Scientist: The target is the Cucurbita pentatricopeptide repeat-containing protein At1g61870, mitochondrial-like, or possibly one domain of it: MVSKGVKPNSSSYDAIIHGYGNVGDIELATKVLKSMLEDGHVSPSSRIYYSLIRSMVKEGEFDLALETCREIIKRRWVPPFEAMEGLVRGLVCISKVEEAKEVVEKTKKMLKGPAMDSWGKIEAALSL

The starting minibinder is: SREIREIIREIKEFFRKSREQLREFREEMKEIRKEVRKSDNPGENRIEAKLLAFLLRILMKLLRSQDPRNQRRIKRIMKRILRFIMEILL

Computed backbone of the complex, before any changes:
């Protein structure tokens, strides 16, 4: 890694993380996010985390997606429902049912209207 | 640099079918150059990083509308851009 005297701005970090996510390299996307946090000059936006968790779920990185979900919730952001559905289905698929219940329980407190009904259907389908 | 010019040429090939998309690409390139001229930090690495980030965003938009063959080509170009960005910024 070559350190420059000029640090990337938020827009540049966003592009890099989205780019690595889009090419399926979750490991490098996560390393760039870590560099952003250690840099301290800019703070990650919810958009970066939402992009990352979507990519993690798409690539089947459910343990990492769970950690990212916990971070989104800790930051008091509302996780995107479609990503949370994919994460819950993925966790059940790898026999991590208690973790799936955690995601459902924590995200239900943030939902209203149609998304609430959708969770009900998903819980029933997955015997949660 | 020479590698960046080659990447731009490859991206323009995806716009050959649409004059409107090529016009939009050129207008955004023009806005990036204008923004850099207004910047307090005109260093070459800063200019290249902004240009590469823009090209990456364009490719991500294209990726959503392309068939699988073109998606693979776009991803290869994106990986080249990401390597350049990492060398410059991180």
């Amino acid at each position: 890694m070559v350190s420059k005297g000029v640090k990337p701005n938020s827009s540049s970090y966003d592009a890099i993380i989205h780019g690595y996510g889009n090419v399926g390299d979750i490991e490098l996307a996560t390393k760039v996010l870590k560099s952003m946090l250690e840099d301290g000059h800019v703070s990650p936006s919810s958009r970066i985390y939402y992009s990352l968790i979507r990519s993690m779920v798409k690539e089947g990185e459910f343990d990492l997606a769970l950690e990212t979900c916990r971070e989104i919730i800790k930051r008091r952001w509302v996780p995107p429902f479609e990503a949370m559905e994919g994460l819950v289905r993925g966790l059940v698929c790898i026999s991590k049912v208690e973790e799936a219940k955690e995601v459902v329980e924590k995200t239900k407190k943030m939902l209203k209207g149609p998304a609430m009904d959708s969770w009900g259907k998903i819980e029933a389908a997955l015997s949660l | 640099s020479r590698e960046i010019r080659e990447i731009i040429r490859e991206i323009k090939e995806f716009f050959r079918k649409s004059r409107e998309q090529l016009r939009e690409f050129r207008e955004e390139m023009k806005e990036i150059r204008k923004e850099v001229r207004k910047s307090d930090n005109p260093g070459e690495n800063r200019i290249e990083a902004k240009l590469l980030a823009f090209l990456l965003r364009i490719l991500m938009k294209l990726l959503r509308s392309q068939d699988p063959r073109n998606q693979r080509r776009i991803k290869r170009i994106m990986k080249r851009i990401l390597r350049f960005i990492m060398e410059i910024l991180l």

Colleague: Every structure and outcome here is a computed prediction, with no laboratory measurement behind it.

Scientist: The binder's Arg57 hydrogen-bonds to target Ser11, and its Lys79 rests against target Val23. Does predicted binding go down with Arg57Ser+Lys79Phe?

Colleague: Yes, predicted binding goes down, and the mutant has no reliable placement. Serine may be too short to reach Ser11, though either mutation could be responsible.

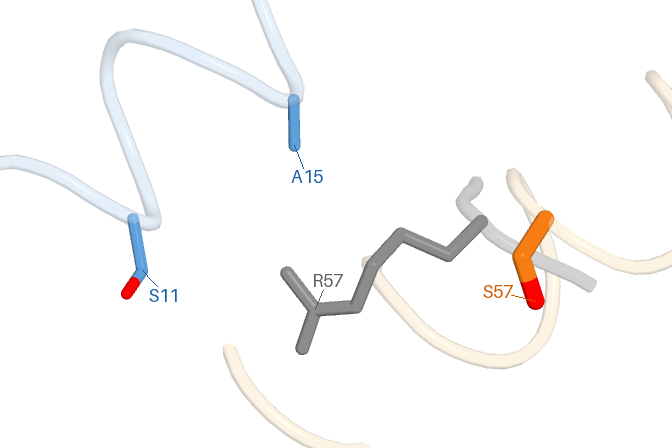
Arg57Ser beside target Ser11 and Ala15, with the old side chain gray, the new one orange and target residues blue. Only one of the repeated predictions is pictured each time, with dashes for its possible hydrogen bonds; the discussion ignores those that don't recur across predictions.

Scientist: Binder Arg46 touches target Val6, and Leu63 touches target Asn22. Is Arg46Lys+Leu63Phe expected to bind less well than the running best?

Colleague: Yes, it is predicted to bind less well. The new contacts are uncertain, but a rigid ring might fit poorly beside Asn22.

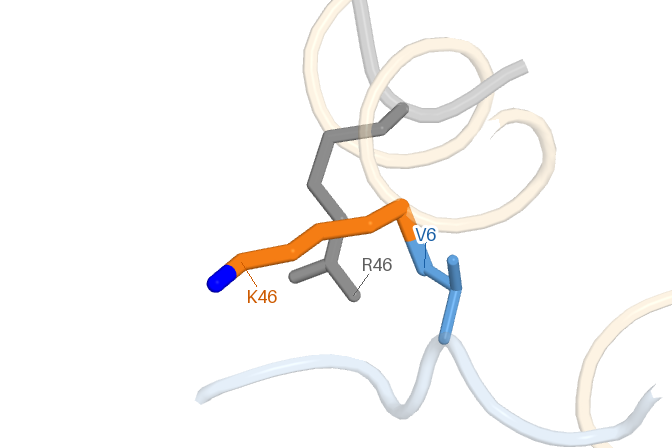
Arg46Lys beside target Val6.

Scientist: Leu63Ile+Lys75Leu+Lys79Met changes that same leucine and both binder lysines lying against target Val23. Does it hurt or help?

Colleague: It hurts predicted binding. Hydrophobic replacements look reasonable next to valine, and without a trustworthy pose the loss goes unexplained.

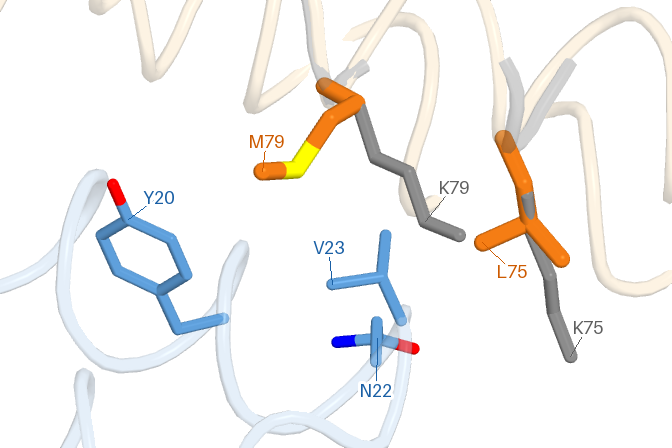
Lys75Leu+Lys79Met near target Tyr20, Asn22 and Val23, with the mutant laid onto the earlier pose.

Scientist: Binder Met86 touches target Tyr20 and Val32, Leu90 shares that valine, and Arg57 bonds to target Ser11. How does Arg57Tyr+Met86Ile+Leu90Met affect recognition?

Colleague: Predicted recognition suffers, with no clear bound arrangement. Losing arginine's hydrogen bond is one possible cause.

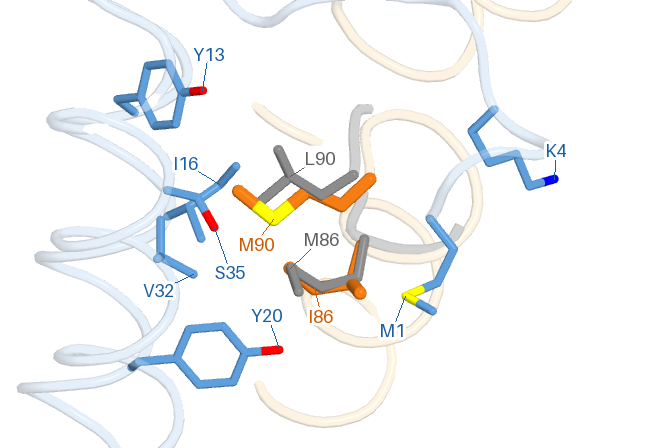
Met86Ile+Leu90Met near target Tyr13, Tyr20 and Val32.

Scientist: Binder Leu82 nestles among target Ile16, Gly19, Tyr20 and Val23. Would you expect Arg57Asn+Leu82Val+Leu90Trp, which also alters the partners of target Ser11 and Val32, to help engagement?

Colleague: No, it is expected to hinder engagement. The geometry is unresolved, but valine may underfill the hollow over Gly19, and the arginine is gone again.

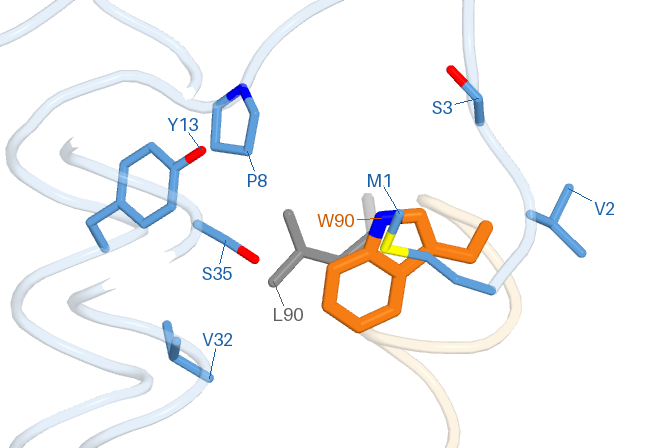
Leu90Trp near target Pro8, Tyr13 and Val32, with the mutant laid onto the earlier pose.

Scientist: Arg46Glu+Leu82Met+Leu90Met replaces the binder residues on target Val6, that hollow and Val32. Does predicted binding drop?

Colleague: Yes, it is predicted to drop. With no dependable pose, the charge reversal cannot be separated from the two more flexible side chains.

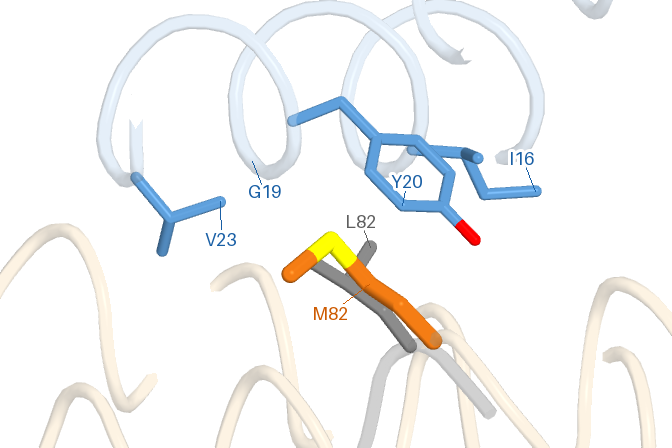
Leu82Met among target Ile16, Gly19, Tyr20 and Val23.

Scientist: Binder Met60 lies against target His18, and Arg46 against target Val6. Is Arg46Leu+Met60Gln expected to bind less well than the running best?

Colleague: Yes, predicted binding is weaker. The placement is doubtful, though polar glutamine may cover the histidine ring less well than methionine.

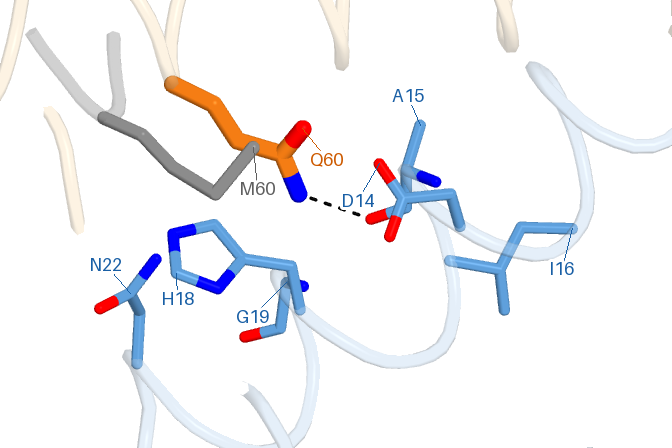
Met60Gln near target Ala15, His18 and Asn22.

Scientist: Say whether Leu63Ile+Lys75Asn, at the contacts with target Asn22 and Val23, hurts or helps.

Colleague: It hurts in the prediction, so the starting design remains the running best. No contacts can be trusted, but both replacements favor helices less than the originals, which may matter.

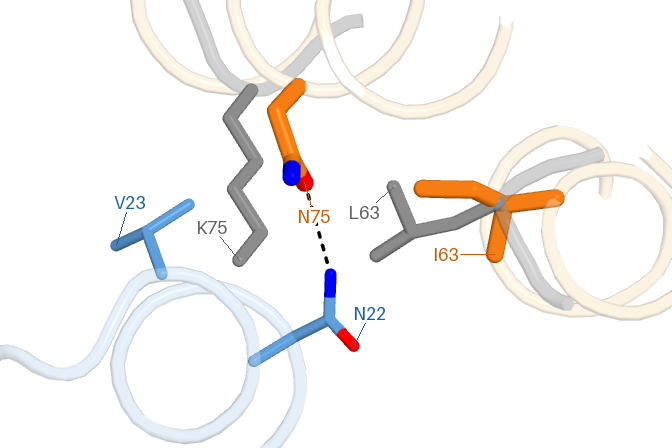
Leu63Ile+Lys75Asn beside target Asn22 and Val23.

Scientist: Binder Met29 in helix 2 and Asp67 in a loop make no steady target contact, while the terminal Leu90 touches target Val32. What does Met29Thr+Asp67Asn+Leu90Phe do to recognition?

Colleague: Predicted recognition improves greatly, and this becomes the running best. Phe90 meets target Pro8, Tyr13 and Ser35, while the other two still lack steady partners. An aromatic ring suits proline and tyrosine surfaces, a plausible explanation, although no mutant isolates it.

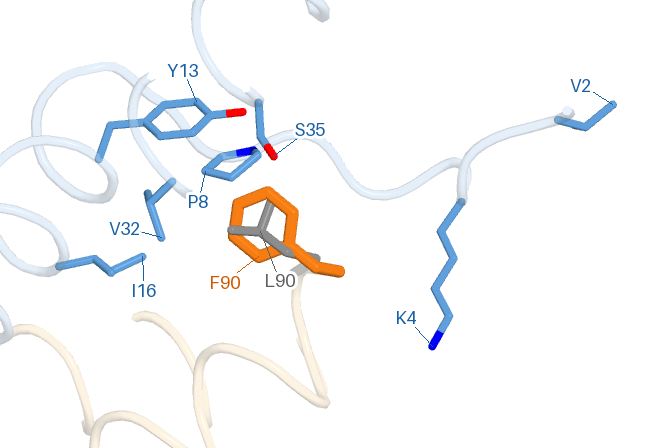
Leu90Phe among target Pro8, Tyr13, Val32 and Ser35.

Scientist: In binder helix 4, Lys79 touches target Val23 and Ile88 grazes target Val6. Would you expect Lys79Pro+Ile88Leu to help engagement?

Colleague: No, predicted engagement is far poorer, with no settled pose. Proline lacks a backbone amide hydrogen and probably disrupts this interface helix.

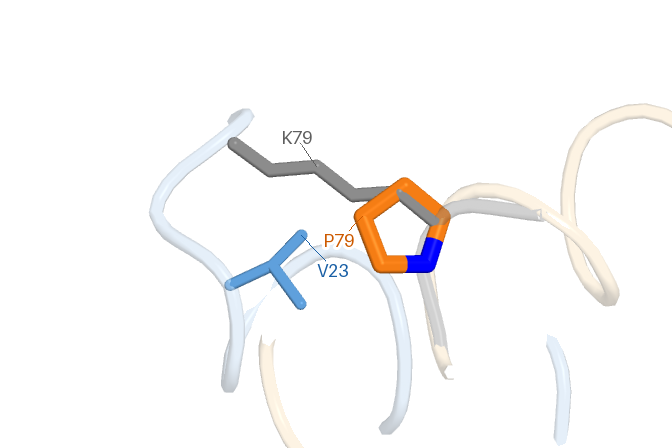
Lys79Pro beside target Val23.

Scientist: Binder Leu56 covers target Ala15, Lys79 meets target Val23, and Phe90 meets target Pro8, Tyr13 and Ser35. Does predicted binding fall with Leu56Glu+Lys79Arg+Phe90Tyr?

Colleague: Yes, predicted binding falls sharply, and the placement is unreliable. Burying a charge against alanine could be costly, as could tyrosine's added hydroxyl.

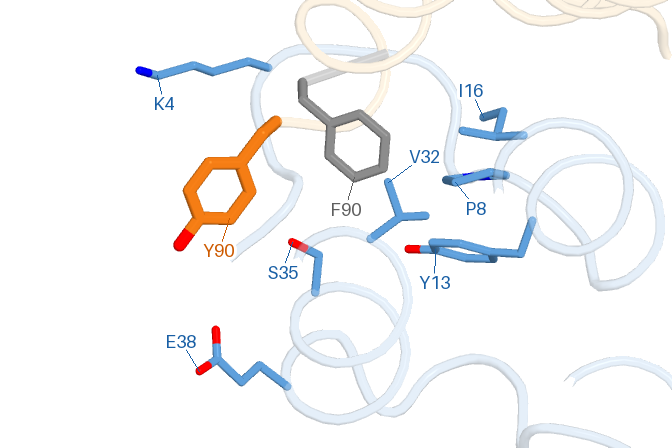
Phe90Tyr near target Pro8, Tyr13 and Ser35.

Scientist: Binder Met60 now touches target His18 and Asn22. Is Met60Ser+Phe90Arg, which also replaces the ring on target Pro8, Tyr13 and Ser35, expected to bind less well?

Colleague: Yes, it is predicted to bind less well. Ser60 hydrogen-bonds to target Asn22, which binder Met78 now touches too, but Arg90 only brushes target Met1 and Lys4. These additions apparently cannot repay the lost packing.

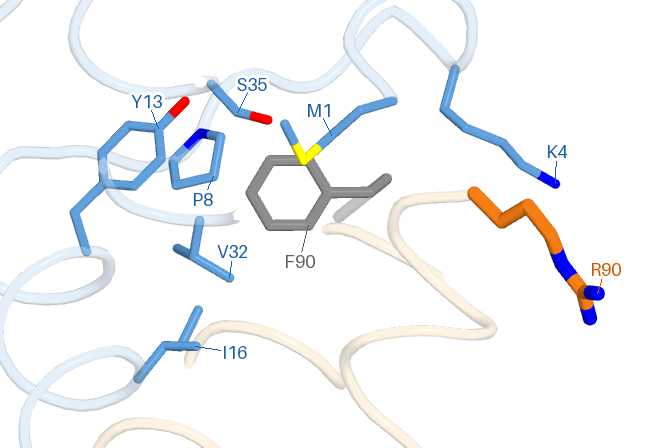
Phe90Arg near target Met1, Lys4, Pro8 and Tyr13.

Scientist: Neither Ala53 nor Ile58, in binder helix 3, has a steady target partner. Does Ala53Ile+Ile58Leu hurt or help?

Colleague: It helps predicted binding, and both mutations carry forward. Ile53 reaches target Ser12, Ala15 and Ile16, while Leu58 gains no lasting contact. The larger side chain at 53 may fill a gap, though Leu58 could contribute indirectly.

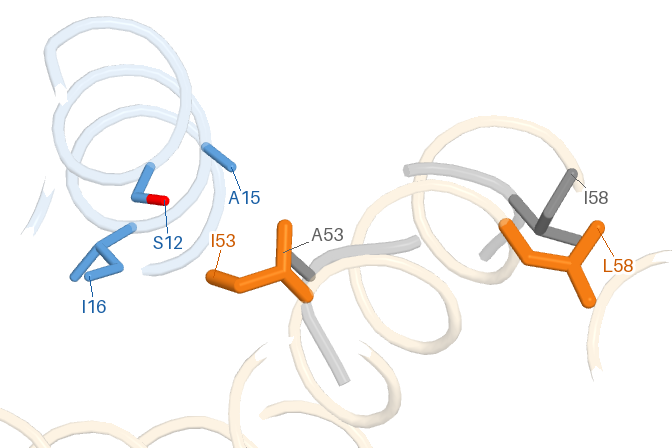
Ala53Ile+Ile58Leu with target Ser12, Ala15 and Ile16.

Scientist: Binder Leu56 sits on target Ala15 and Gly19, and Arg83 skims target Tyr20. How does Leu56Lys+Arg83Ser affect recognition?

Colleague: Modelled recognition suffers. Lys56 keeps target Ala15 and hydrogen-bonds to target Ser11, Ser83 still skims the tyrosine, and binder Leu52, Leu55 and Leu59 gain contacts. However, binder Ile53 loses target Ser12 and Ala15, and Arg57 loses its bond to the target's Ser11 backbone. The lysine may be displacing a better arrangement.

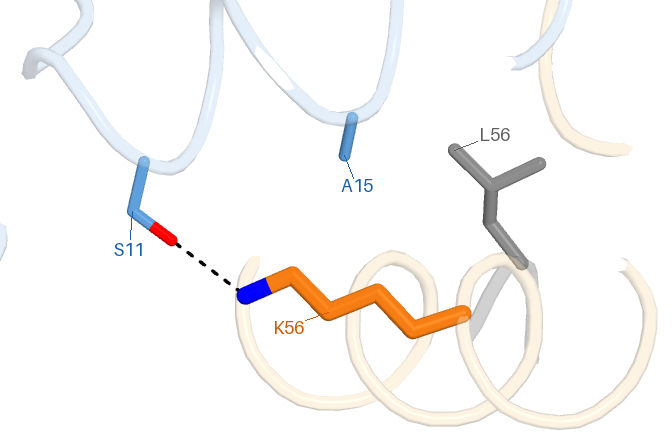
Leu56Lys beside target Ser11 and Ala15, with the old binder laid onto the new pose.

Scientist: Binder Asn45 in helix 3 and Ile74 in helix 4 lack steady target contacts. Would you expect Asn45Pro+Ile74Val to help engagement?

Colleague: Yes, it is predicted to help, and it becomes the running best. Neither new residue steadily touches the target, while binder Ile53 loses target Ala15 and Met78 loses target Gly19. The contacts do not explain the gain.

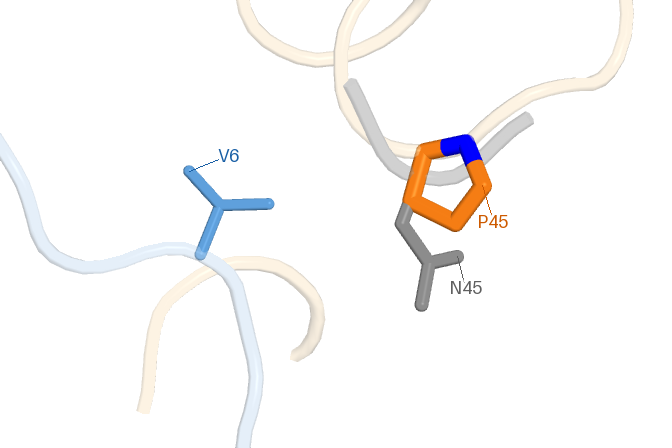
Asn45Pro with target Val6.

Scientist: Binder Lys38 in helix 2 has no regular target partner, and Ile85 leans on target Ile16. Does predicted binding go down with Lys38Glu+Ile85Leu?

Colleague: No, predicted binding stays about level, and the running best stands. Leu85 keeps Ile16, although binder Leu89 loses target Pro8. Either aliphatic shape seems acceptable at 85.

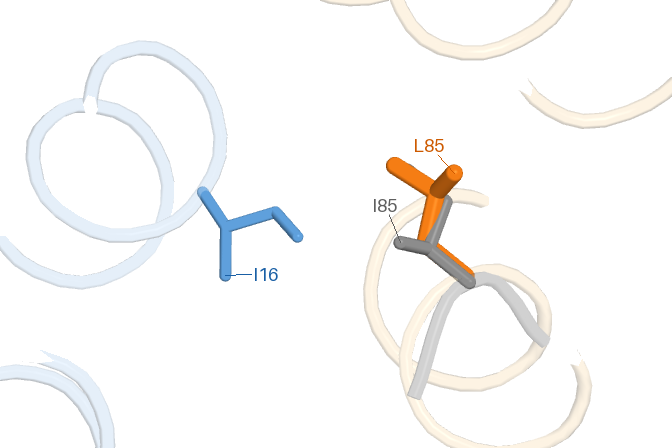
Ile85Leu beside target Ile16.

Scientist: Which design is best overall?

Colleague: The one carrying Met29Thr+Asn45Pro+Ala53Ile+Ile58Leu+Asp67Asn+Ile74Val+Leu90Phe, with a confidently modelled interface and far better predicted binding than the start: SREIREIIREIKEFFRKSREQLREFREETKEIRKEVRKSDNPGEPRIEAKLLIFLLRLLMKLLRSQNPRNQRRVKRIMKRILRFIMEILF

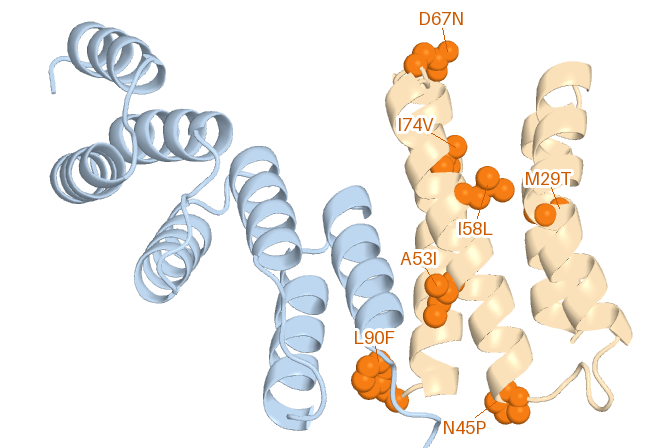
The final complex, with the target pale blue, the binder pale orange and side chains that differ from the start as orange spheres.

Scientist: What does this target want from a binder?

Colleague: The predictions favor a largely hydrophobic face built from two helices. On binder helix 3, Ile53, Leu56, Met60 and Leu63 cover target Ser12, Ala15, His18 and Asn22, respectively. Binder Arg57 adds a long hydrogen-bond donor for both the side chain and backbone of target Ser11.

On helix 4, they favor leucine at 82 among target Ile16, Gly19, Tyr20 and Val23, isoleucine or leucine at 85 on target Ile16, and methionine at 86 on target Tyr20 and Val32. The long side chains of binder Lys75, Met78 and Lys79 surround target Val23. At the binder's tip, Leu89 touches target Pro8, and Phe90 lays its ring against target Pro8 and Tyr13.

They disfavor mutants that replace binder Arg57 or Leu82, put charge at 56 or 90, make 60 polar, or place proline at 79. Aromatic character at 90 is no guarantee, since the tryptophan and tyrosine mutants both fare worse. Every mutant combines mutations, so each preference at a single position remains an inference.